The target is the C-terminal domain of a DnaJ chaperone protein from a flowering plant. The site lies mostly along its β-strands, where exposed backbone and hydrophobic side chains sit among charged residues.

Target sequence: MAAPIERNLPCSLEDLYKGTTKKMKISREVTDATGRPSTTEEILTIDIKSGWKKGTKITFPEKGNEQRGIIPSDLVFIIDEKPHSVFKRDGNDLVVTQKISLVEALTGYTAQITTLDGRNLTVPINSIISPSYEEVIKGEGMPIPKEPSRKGNLRVKFNIKFPSKLTSEQKAGIKRYLT

Starting nanobody (VHH): QVQLVESGGGLVQAGGSLRLSCAASGRDFVIDIMGWFRQAPGKEREIVGAINLGDGSTYYADSVRGRVTISRDYAQNTVYLQMNSLKPEDTAVYYCAAIGISINISSFSPSNYSYWGQGTQVTVSS

A model of the two together, with the target as the first chain:
């Protein structure tokens, strides 16, 4: 009995958020009735469920190598997570970093965040935003596996961009109001 | 499902270089093998080289060995064919091709490839 054949299945965060169906065309060498090798094609279907994580395994029994007189090995797909341009995944949470100005950090900021399912979140932040501040939006993370009506959190982090230079008038103003 | 689009072909002088690109797109595709093939007028389609996207191993046909390099951009599902020291006999239509999930099959035979691009012309003048 041969060891399982393993393949990574790269999935976007959008796929893992919504769930999706992936169809895989499998080409394999088999031995025909005369003992000669031949090639077959088969389509396998994987139903990606909402909230699945990197490392989730999907096994197709006996769909691996086929050799005469040997039970075919299993074919195993292992979920892998593609990098996302906006979000990082942390377990059931999503993390997004917003680049803001120092003025916005001190005087107010409203984040606009497009969710993995395409909704727009408008997040007003009334606190002064320090470098370690995180705004937590409950229920806007990833679906929890096997409990997809429940979701983790969206954690909004901030990169504060300081001005590279200030005029004398600006420096005087800052000293006047912040001291 | 999987769409392959080649680019980068054109006219080049002998001894010159070209870089061909193959972008793969599709919502539900997995590709184990990407191959480059070429077909000169009146000849059969022949392999130029292939890359295994799982382990990064490459193969090059003897006729181009030492003159071509296949590389990939995993994040963008793009494979490149860098061709150097081009000769007039390299003139052909170049095709990108792909095998979905490959279980113990040859990457050298065109008949084992399930997905094909439309081709891009490379012409090497003397």
């Amino acid at each position: 009995m041969a060891a399982p054949i393993e393949r990574n299945l790269p999935c976007s965060l959008e796929d893992l958020y919504k769930g999706t169906t992936k169809k895989m065309k499998i080409s394999r060498e088999v031995t025909d009735a005369t003992g000669r090798p031949s090639t077959t094609e088969e389509i396998l279907t994987i139903d990606i469920k909402s909230g699945w994580k990197k490392g989730t395994k999907i096994t197709f029994p006996e769909k691996g190598n086929e050799q005469r007189g040997i039970i075919p090995s299993d074919l195993v797909f292992i979920i892998d997570e593609k990098p996302h341009s906006v979000f990082k995944r942390d377990g059931n949470d999503l993390v997004v970093t917003q680049k803001i100005s120092l003025v916005e950090a001190l005087t107010g900021y409203t984040a606009q965040i497009t969710t993995l399912d395409g909704r727009n979140l408008t997040v007003p932040i009334n606190s002064i935003i320090s470098p370690s501040y995180e705004e937590v939006i409950k229920g806007e993370g990833m679906p929890i596996p096997k409990e997809p009506s429940r979701k983790g959190n969206l954690r909004v982090k901030f990169n504060i961009k300081f001005p590279s230079k200030l005029t004398s008038e600006q420096k005087a103003g800052i000293k006047r109001y912040l001291t | 499902q999987v769409q392959l689009v080649e680019s980068g072909g054109g006219l080049v002088q002998a001894g010159g270089s070209l870089r061909l690109s193959c972008a793969a797109s599709g919502r539900d595709f997995v590709i184990d093998i990407m191959g480059w093939f070429r077909q000169a007028p009146g000849k059969e389609r022949e392999i130029v080289g292939a890359i295994n996207l799982g382990d990064g191993s490459t193969y090059y046909a003897d006729s181009v060995r030492g003159r071509v390099t296949i590389s990939r951009d995993y994040a963008q599902n793009t494979v490149y064919l860098q061709m150097n020291s081009l000769k007039p006999e390299d003139t052909a239509v170049y095709y990108c091709a792909a095998i979905g999930i490959s279980i113990n099959i040859s990457s050298f035979s065109p008949s084992n490839y399930s997905y094909w691009g439309q081709g891009t012309q490379v012409t090497v003048s003397s």

Residues are numbered sequentially along each chain, rather than by an antibody scheme. All structures and binding outcomes here are computational predictions, and none comes from an assay.

In the starting model, the binder's CDR3 runs beside the target strand from K25 to E29, while CDR1 meets target R7, L9, K22 and M24. This nanobody is the first lead, and each design is made from the current lead and compared with it.

## Design 1: S102D/I103L/N104D

The CDR3 edits S102D/I103L/N104D are predicted to be harmful, and the lead stands. In the lead, binder S102 makes a backbone hydrogen bond to target R7, I103 nestles among target I26, R28, G64, N65 and L75, and N104 hydrogen-bonds to target E29. The variant cannot be placed reliably. Repulsion between D104 and E29 is plausible, as is a poorer fit for leucine, but the effects cannot be separated.

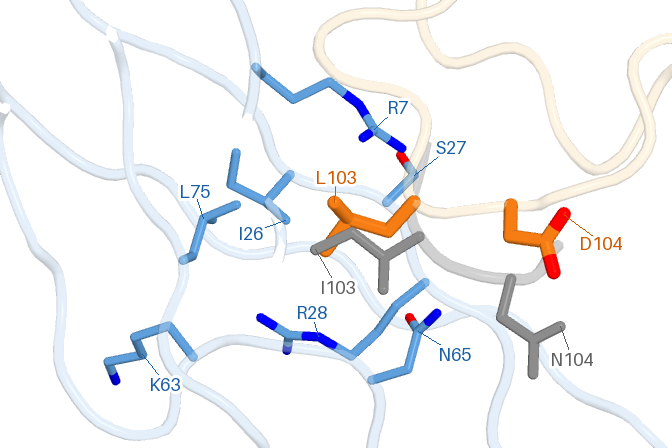
I103L and N104D near target R7, I26, R28 and N65, with old side chains gray, new ones orange and target residues blue. In every panel, a dashed line is a polar contact in that particular model; the text counts only contacts that most of the models share.

## Design 2: G100V

G100V, also in CDR3, is predicted to be harmful and is dropped. The glycine only grazes target K25, yet with valine the binding mode becomes uncertain. Contacts say little here, though the loop may need glycine's small size or backbone freedom.

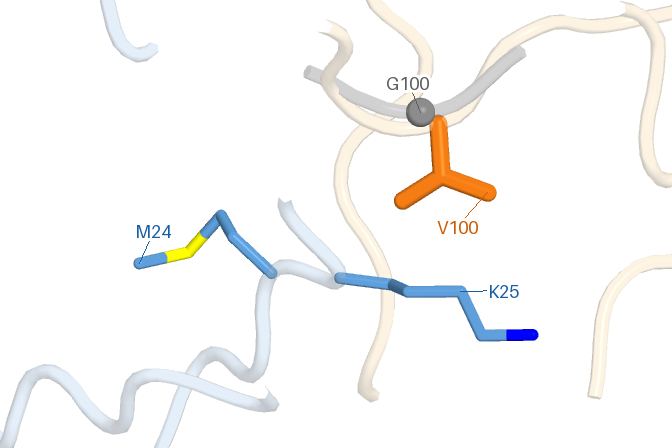
G100V beside target M24 and K25.

## Design 3: I101D

For I101D, the prediction is very harmful. Binder I101 rests against target M24, I26 and F77, while its backbone pairs with K25 and S27 as in a β-sheet. With aspartate, no dependable complex emerges. The likely reason is that a charge replaces a well-fitted hydrocarbon on a hydrophobic patch, which cannot repay the cost of stripping away its water.

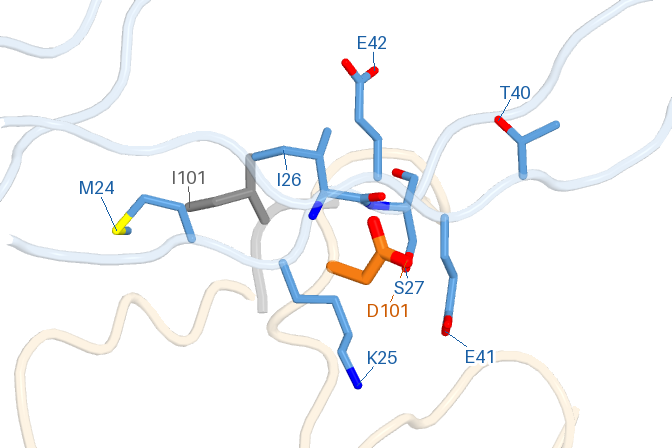
I101D, laid onto the earlier design's pose, with target M24, K25, I26 and S27.

## Design 4: S102A

S102A is predicted to be helpful and becomes the current lead. The hydrogen bond to target R7 survives, since it uses the binder's backbone. Elsewhere, binder N112 gains a hydrogen bond to target T39, and I101 loses contact with target M24. The serine hydroxyl appears dispensable, although these shifts do not clearly explain the gain.

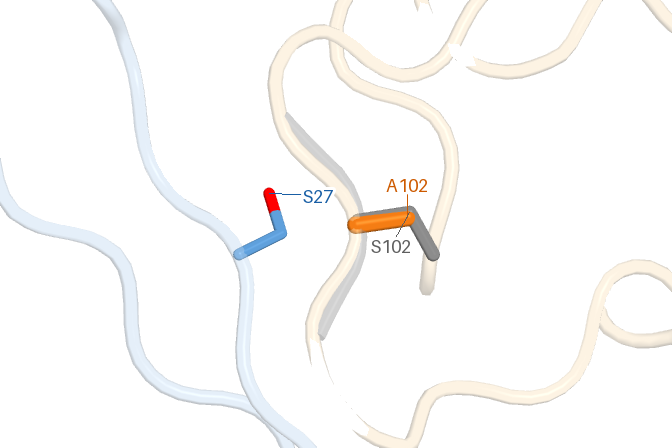
S102A next to target S27.

## Design 5: D28Y

In CDR1, D28Y is predicted to be harmful and is not kept. Binder D28 forms a salt bridge with target K22, but also lies near the like-charged D15. Tyrosine removes both attraction and repulsion, and leaves the docking uncertain. The lost bridge or the bulky ring could be responsible.

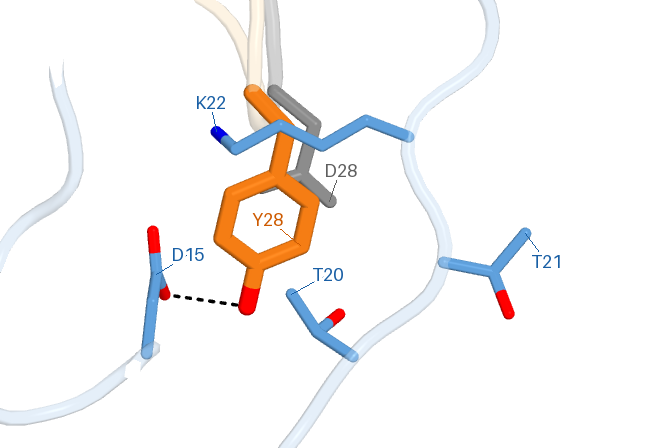
D28Y among target D15, T20, T21 and K22.

## Design 6: Y115I

Y115I, at the end of CDR3, is likewise predicted to be harmful. The tyrosine lies against target K25, whereas isoleucine finds no lasting contact, and binder S114 loses its hydrogen bond to target E41. A flat ring probably suits lysine's long side chain better than a shorter, branched group does.

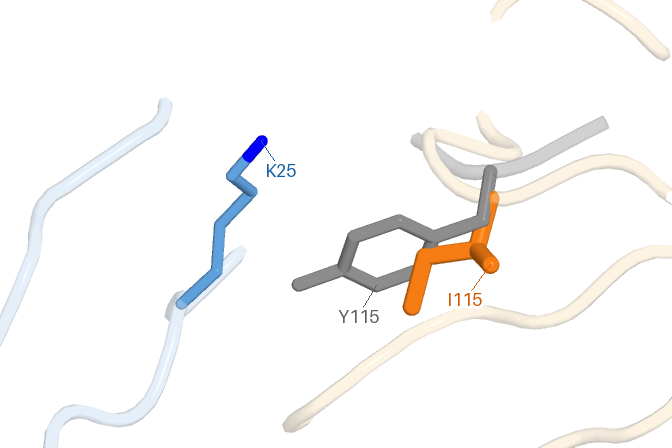
Y115I with target K25.

## Design 7: I101G/I103T/S114T

Together, I101G/I103T/S114T are predicted to be very harmful. In the lead, both isoleucines cover target I26 and pair with its strand, while binder S114 hydrogen-bonds to target E41. The variant has no trustworthy placement. Glycine and threonine offer much less hydrophobic surface, a likely cause, though no edit is isolated.

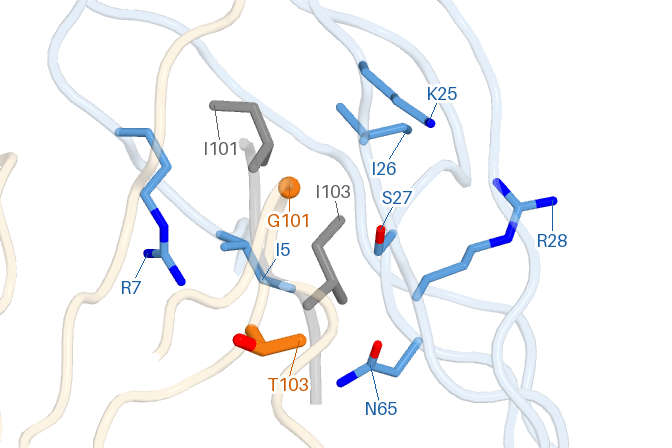
I101G and I103T near target R7, K25, I26, S27 and R28.

## Design 8: S106W

A very harmful effect is predicted for S106W. This CDR3 serine has no persistent contact with the target, yet tryptophan leaves the whole binding mode in doubt. Lost contacts cannot explain this; the large ring may crowd the interface or reshape the loop.

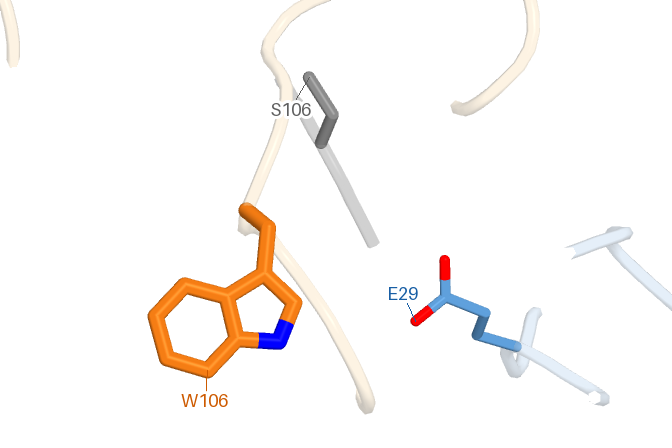
S106W near target E29.

## Design 9: S109R

S109R is predicted to be helpful and is carried forward. The CDR3 serine makes no stable contact, but arginine reaches target E29 to form a salt bridge and leans against P37. Binder S106 also gains hydrogen bonds to E29, and binder D32 sits more closely against target R7. A long, positive side chain seems to suit this acidic edge of the site.

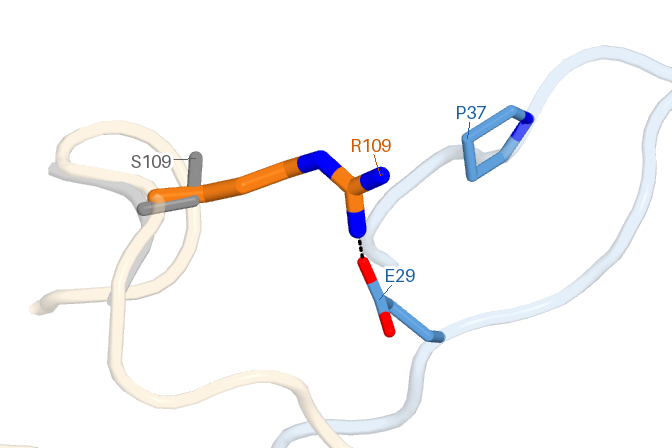
S109R with target E29 and P37.

## Design 10: I101A/R109Y/N112T

The combination I101A/R109Y/N112T is predicted to be very harmful, so the lead is unchanged. It shrinks the side chain covering target I26 and F77, removes the charge that pairs with target E29, and replaces an asparagine bonded to E29 and T39. No convincing arrangement is found, and any of these changes could contribute.

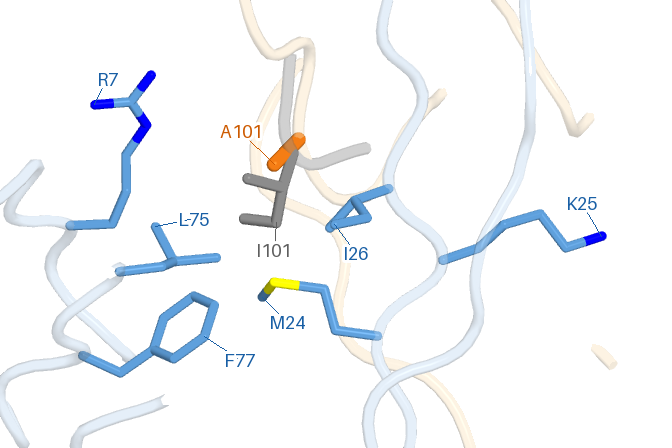
I101A facing target R7, M24, I26, L75 and F77.

## Design 11: N104S/I105G/N112Y

N104S/I105G/N112Y is predicted to be harmful and is set aside. Binder S104 only brushes target N65, to which the lead's asparagine hydrogen-bonds, and G105 gives up isoleucine's contacts with target S27 and E29. Binder Y112 keeps a hydrogen bond to E29 but not to T39. Meanwhile, CDR1 trades its salt bridge with target K22 for backbone pairing with K23, which apparently does not offset the CDR3 losses.

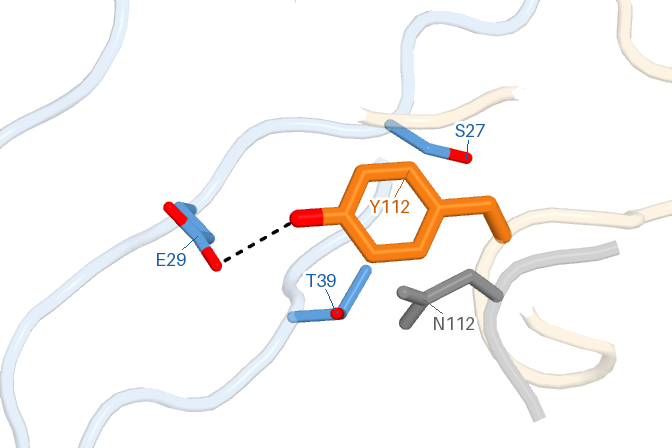
N112Y near target S27, E29 and T39.

## Design 12: D32E

The CDR1 edit D32E is predicted to be helpful, giving a new lead. Both acids form a salt bridge with target R7, so the difference appears in their neighbors. Binder D28 leaves target K22 and D15 to pair with the backbone of K23, F29 settles against K23, and V30 meets K22. Glutamate's extra methylene may let CDR1 shift while keeping hold of R7.

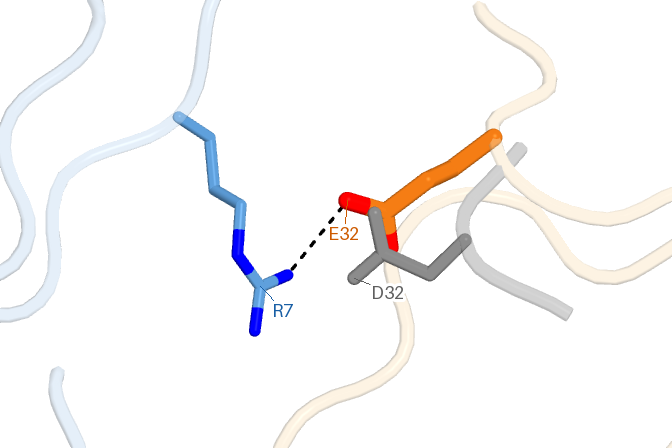
D32E with target R7.

## Design 13: D55T

D55T, in CDR2, is predicted to be harmless, with no clear gain, and is not adopted. Neither residue engages the target consistently, which probably explains why removing the charge matters so little.

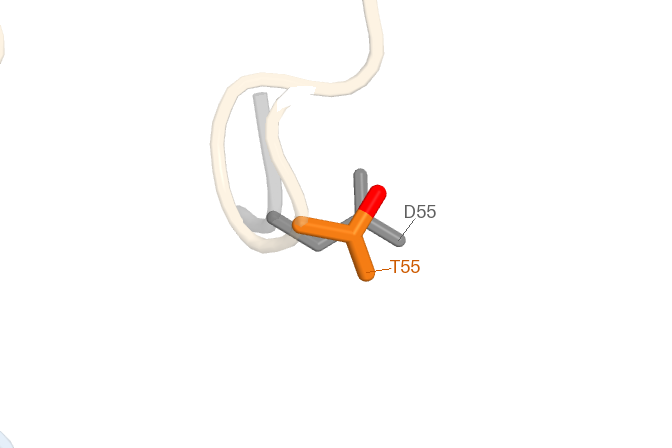
D55T, with no target residue close enough to be drawn.

## Design 14: G54S

Next door, G54S is also predicted to be harmless, and the lead stays. Glycine has no regular contact and serine just skims target N8, apparently too lightly to matter.

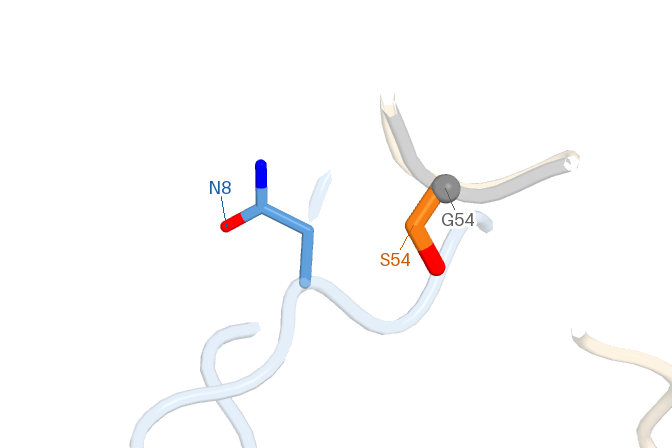
G54S near target N8.

## Design 15: F29I/I101W/I105N

As a set, F29I/I101W/I105N is predicted to be very harmful. Binder I29 loses phenylalanine's contact with target K23, and V30 loses its hold on K22 and K23. Binder W101 still covers the hydrophobic patch and also touches target R7, while N105 hydrogen-bonds to target S27 but leaves E29. The backbone of binder I103 lets go of E29 too, although S106 gains bonds to it. The strand pairing seems to fray at both ends, but no single edit can be blamed.

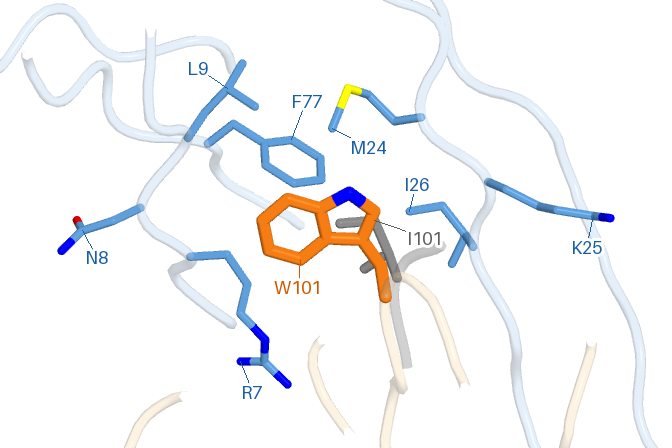
I101W among target R7, L9, M24, I26 and F77.

## Design 16: L53V/I99M/S114D

L53V/I99M/S114D is predicted to be helpful, and all three edits enter the lead. Neither V53 in CDR2 nor M99 in CDR3 holds a contact with the target. Binder D114 exchanges serine's hydrogen bond to target E41 for a salt bridge with K25, while remaining near E41's like charge.

Binder G54 gains a backbone hydrogen bond to target N8, and framework Y74 engages target D80. In exchange, binder D28 loses its pairing with target K23, and Y115 leaves K25. The new salt bridge is a plausible contributor, but its share is unknown.

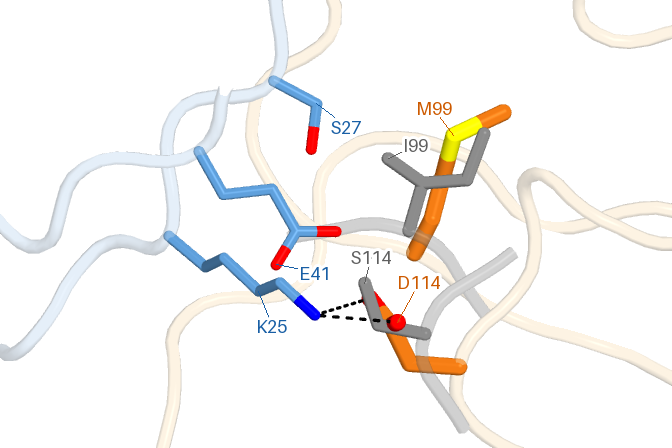
S114D and I99M near target K25, S27 and E41.

## Design 17: D28W/F29M/I103Q

The prediction for D28W/F29M/I103Q is harmful, and the edits are dropped. Binder W28 pairs with the backbone of target K23, but M29 touches only K23, where phenylalanine also reaches K25 and I43. Binder Q103 adds hydrogen bonds to target R28 and the backbones of E29 and K63, yet loses L75. The added polar bonds may not make up for the lost hydrophobic contact.

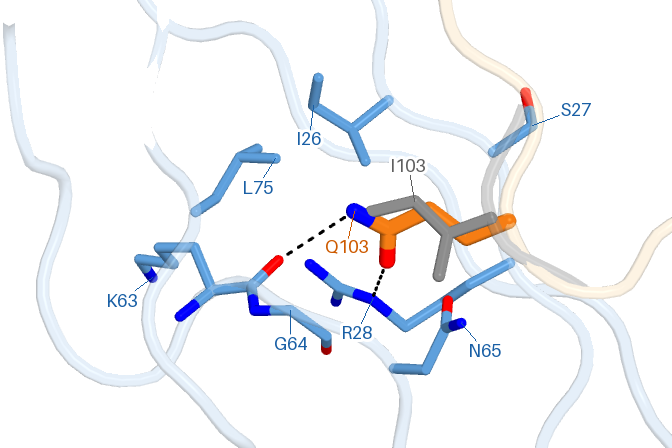
I103Q among target I26, R28, K63, N65 and L75.

## What the target asks of a binder

The best overall is design 16, which carries D32E/L53V/I99M/S102A/S109R/S114D. It is predicted to bind far better than the starting nanobody, with a confidently modelled interface.

Final sequence: QVQLVESGGGLVQAGGSLRLSCAASGRDFVIEIMGWFRQAPGKEREIVGAINVGDGSTYYADSVRGRVTISRDYAQNTVYLQMNSLKPEDTAVYYCAAMGIAINISSFRPSNYDYWGQGTQVTVSS

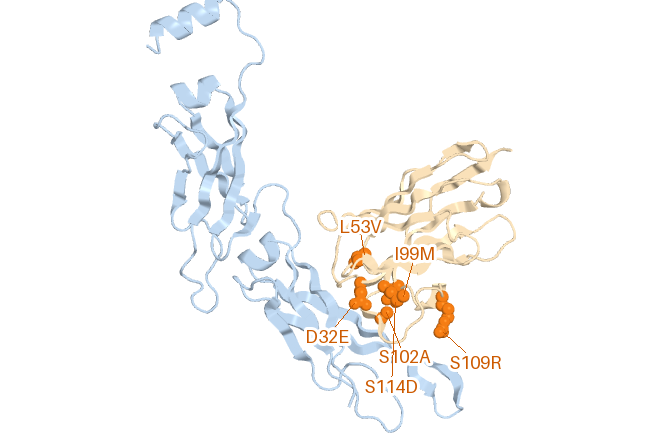
The final complex, with the target pale blue, the binder pale orange and side chains that differ from the start as orange spheres.

The predictions favor a binder that pairs its backbone with the target strand, through V30 at target K23 and through I101 and I103 at target K25 and S27. Hydrophobic side chains line this pairing: binder F29 against target K23, K25 and I43, V30 against L9 and M24, I101 over M24, I26 and F77, I103 toward I26 and L75, and I105 along S27 to E29. Every design that replaces one of these isoleucines fares worse, although only I101D is tested alone.

Around this core, the models prefer glutamate at binder position 32 for target R7 and alanine at 102. Aspartate at 114, facing target K25, is supported only as part of a group. Arginine at 109 is favored on its own, though its salt bridge with target E29 does not persist in the final model. Framework Y74, A75 and N77 extend the interface toward target D80, K82 and P83, but are never varied.

The predictions argue against a negative charge at binder position 101, bulky replacements for G100 and S106, tyrosine at 28, and exchanging the ring of Y115 for isoleucine. Modest changes at CDR2 positions 54 and 55 are tolerated but offer no clear gain.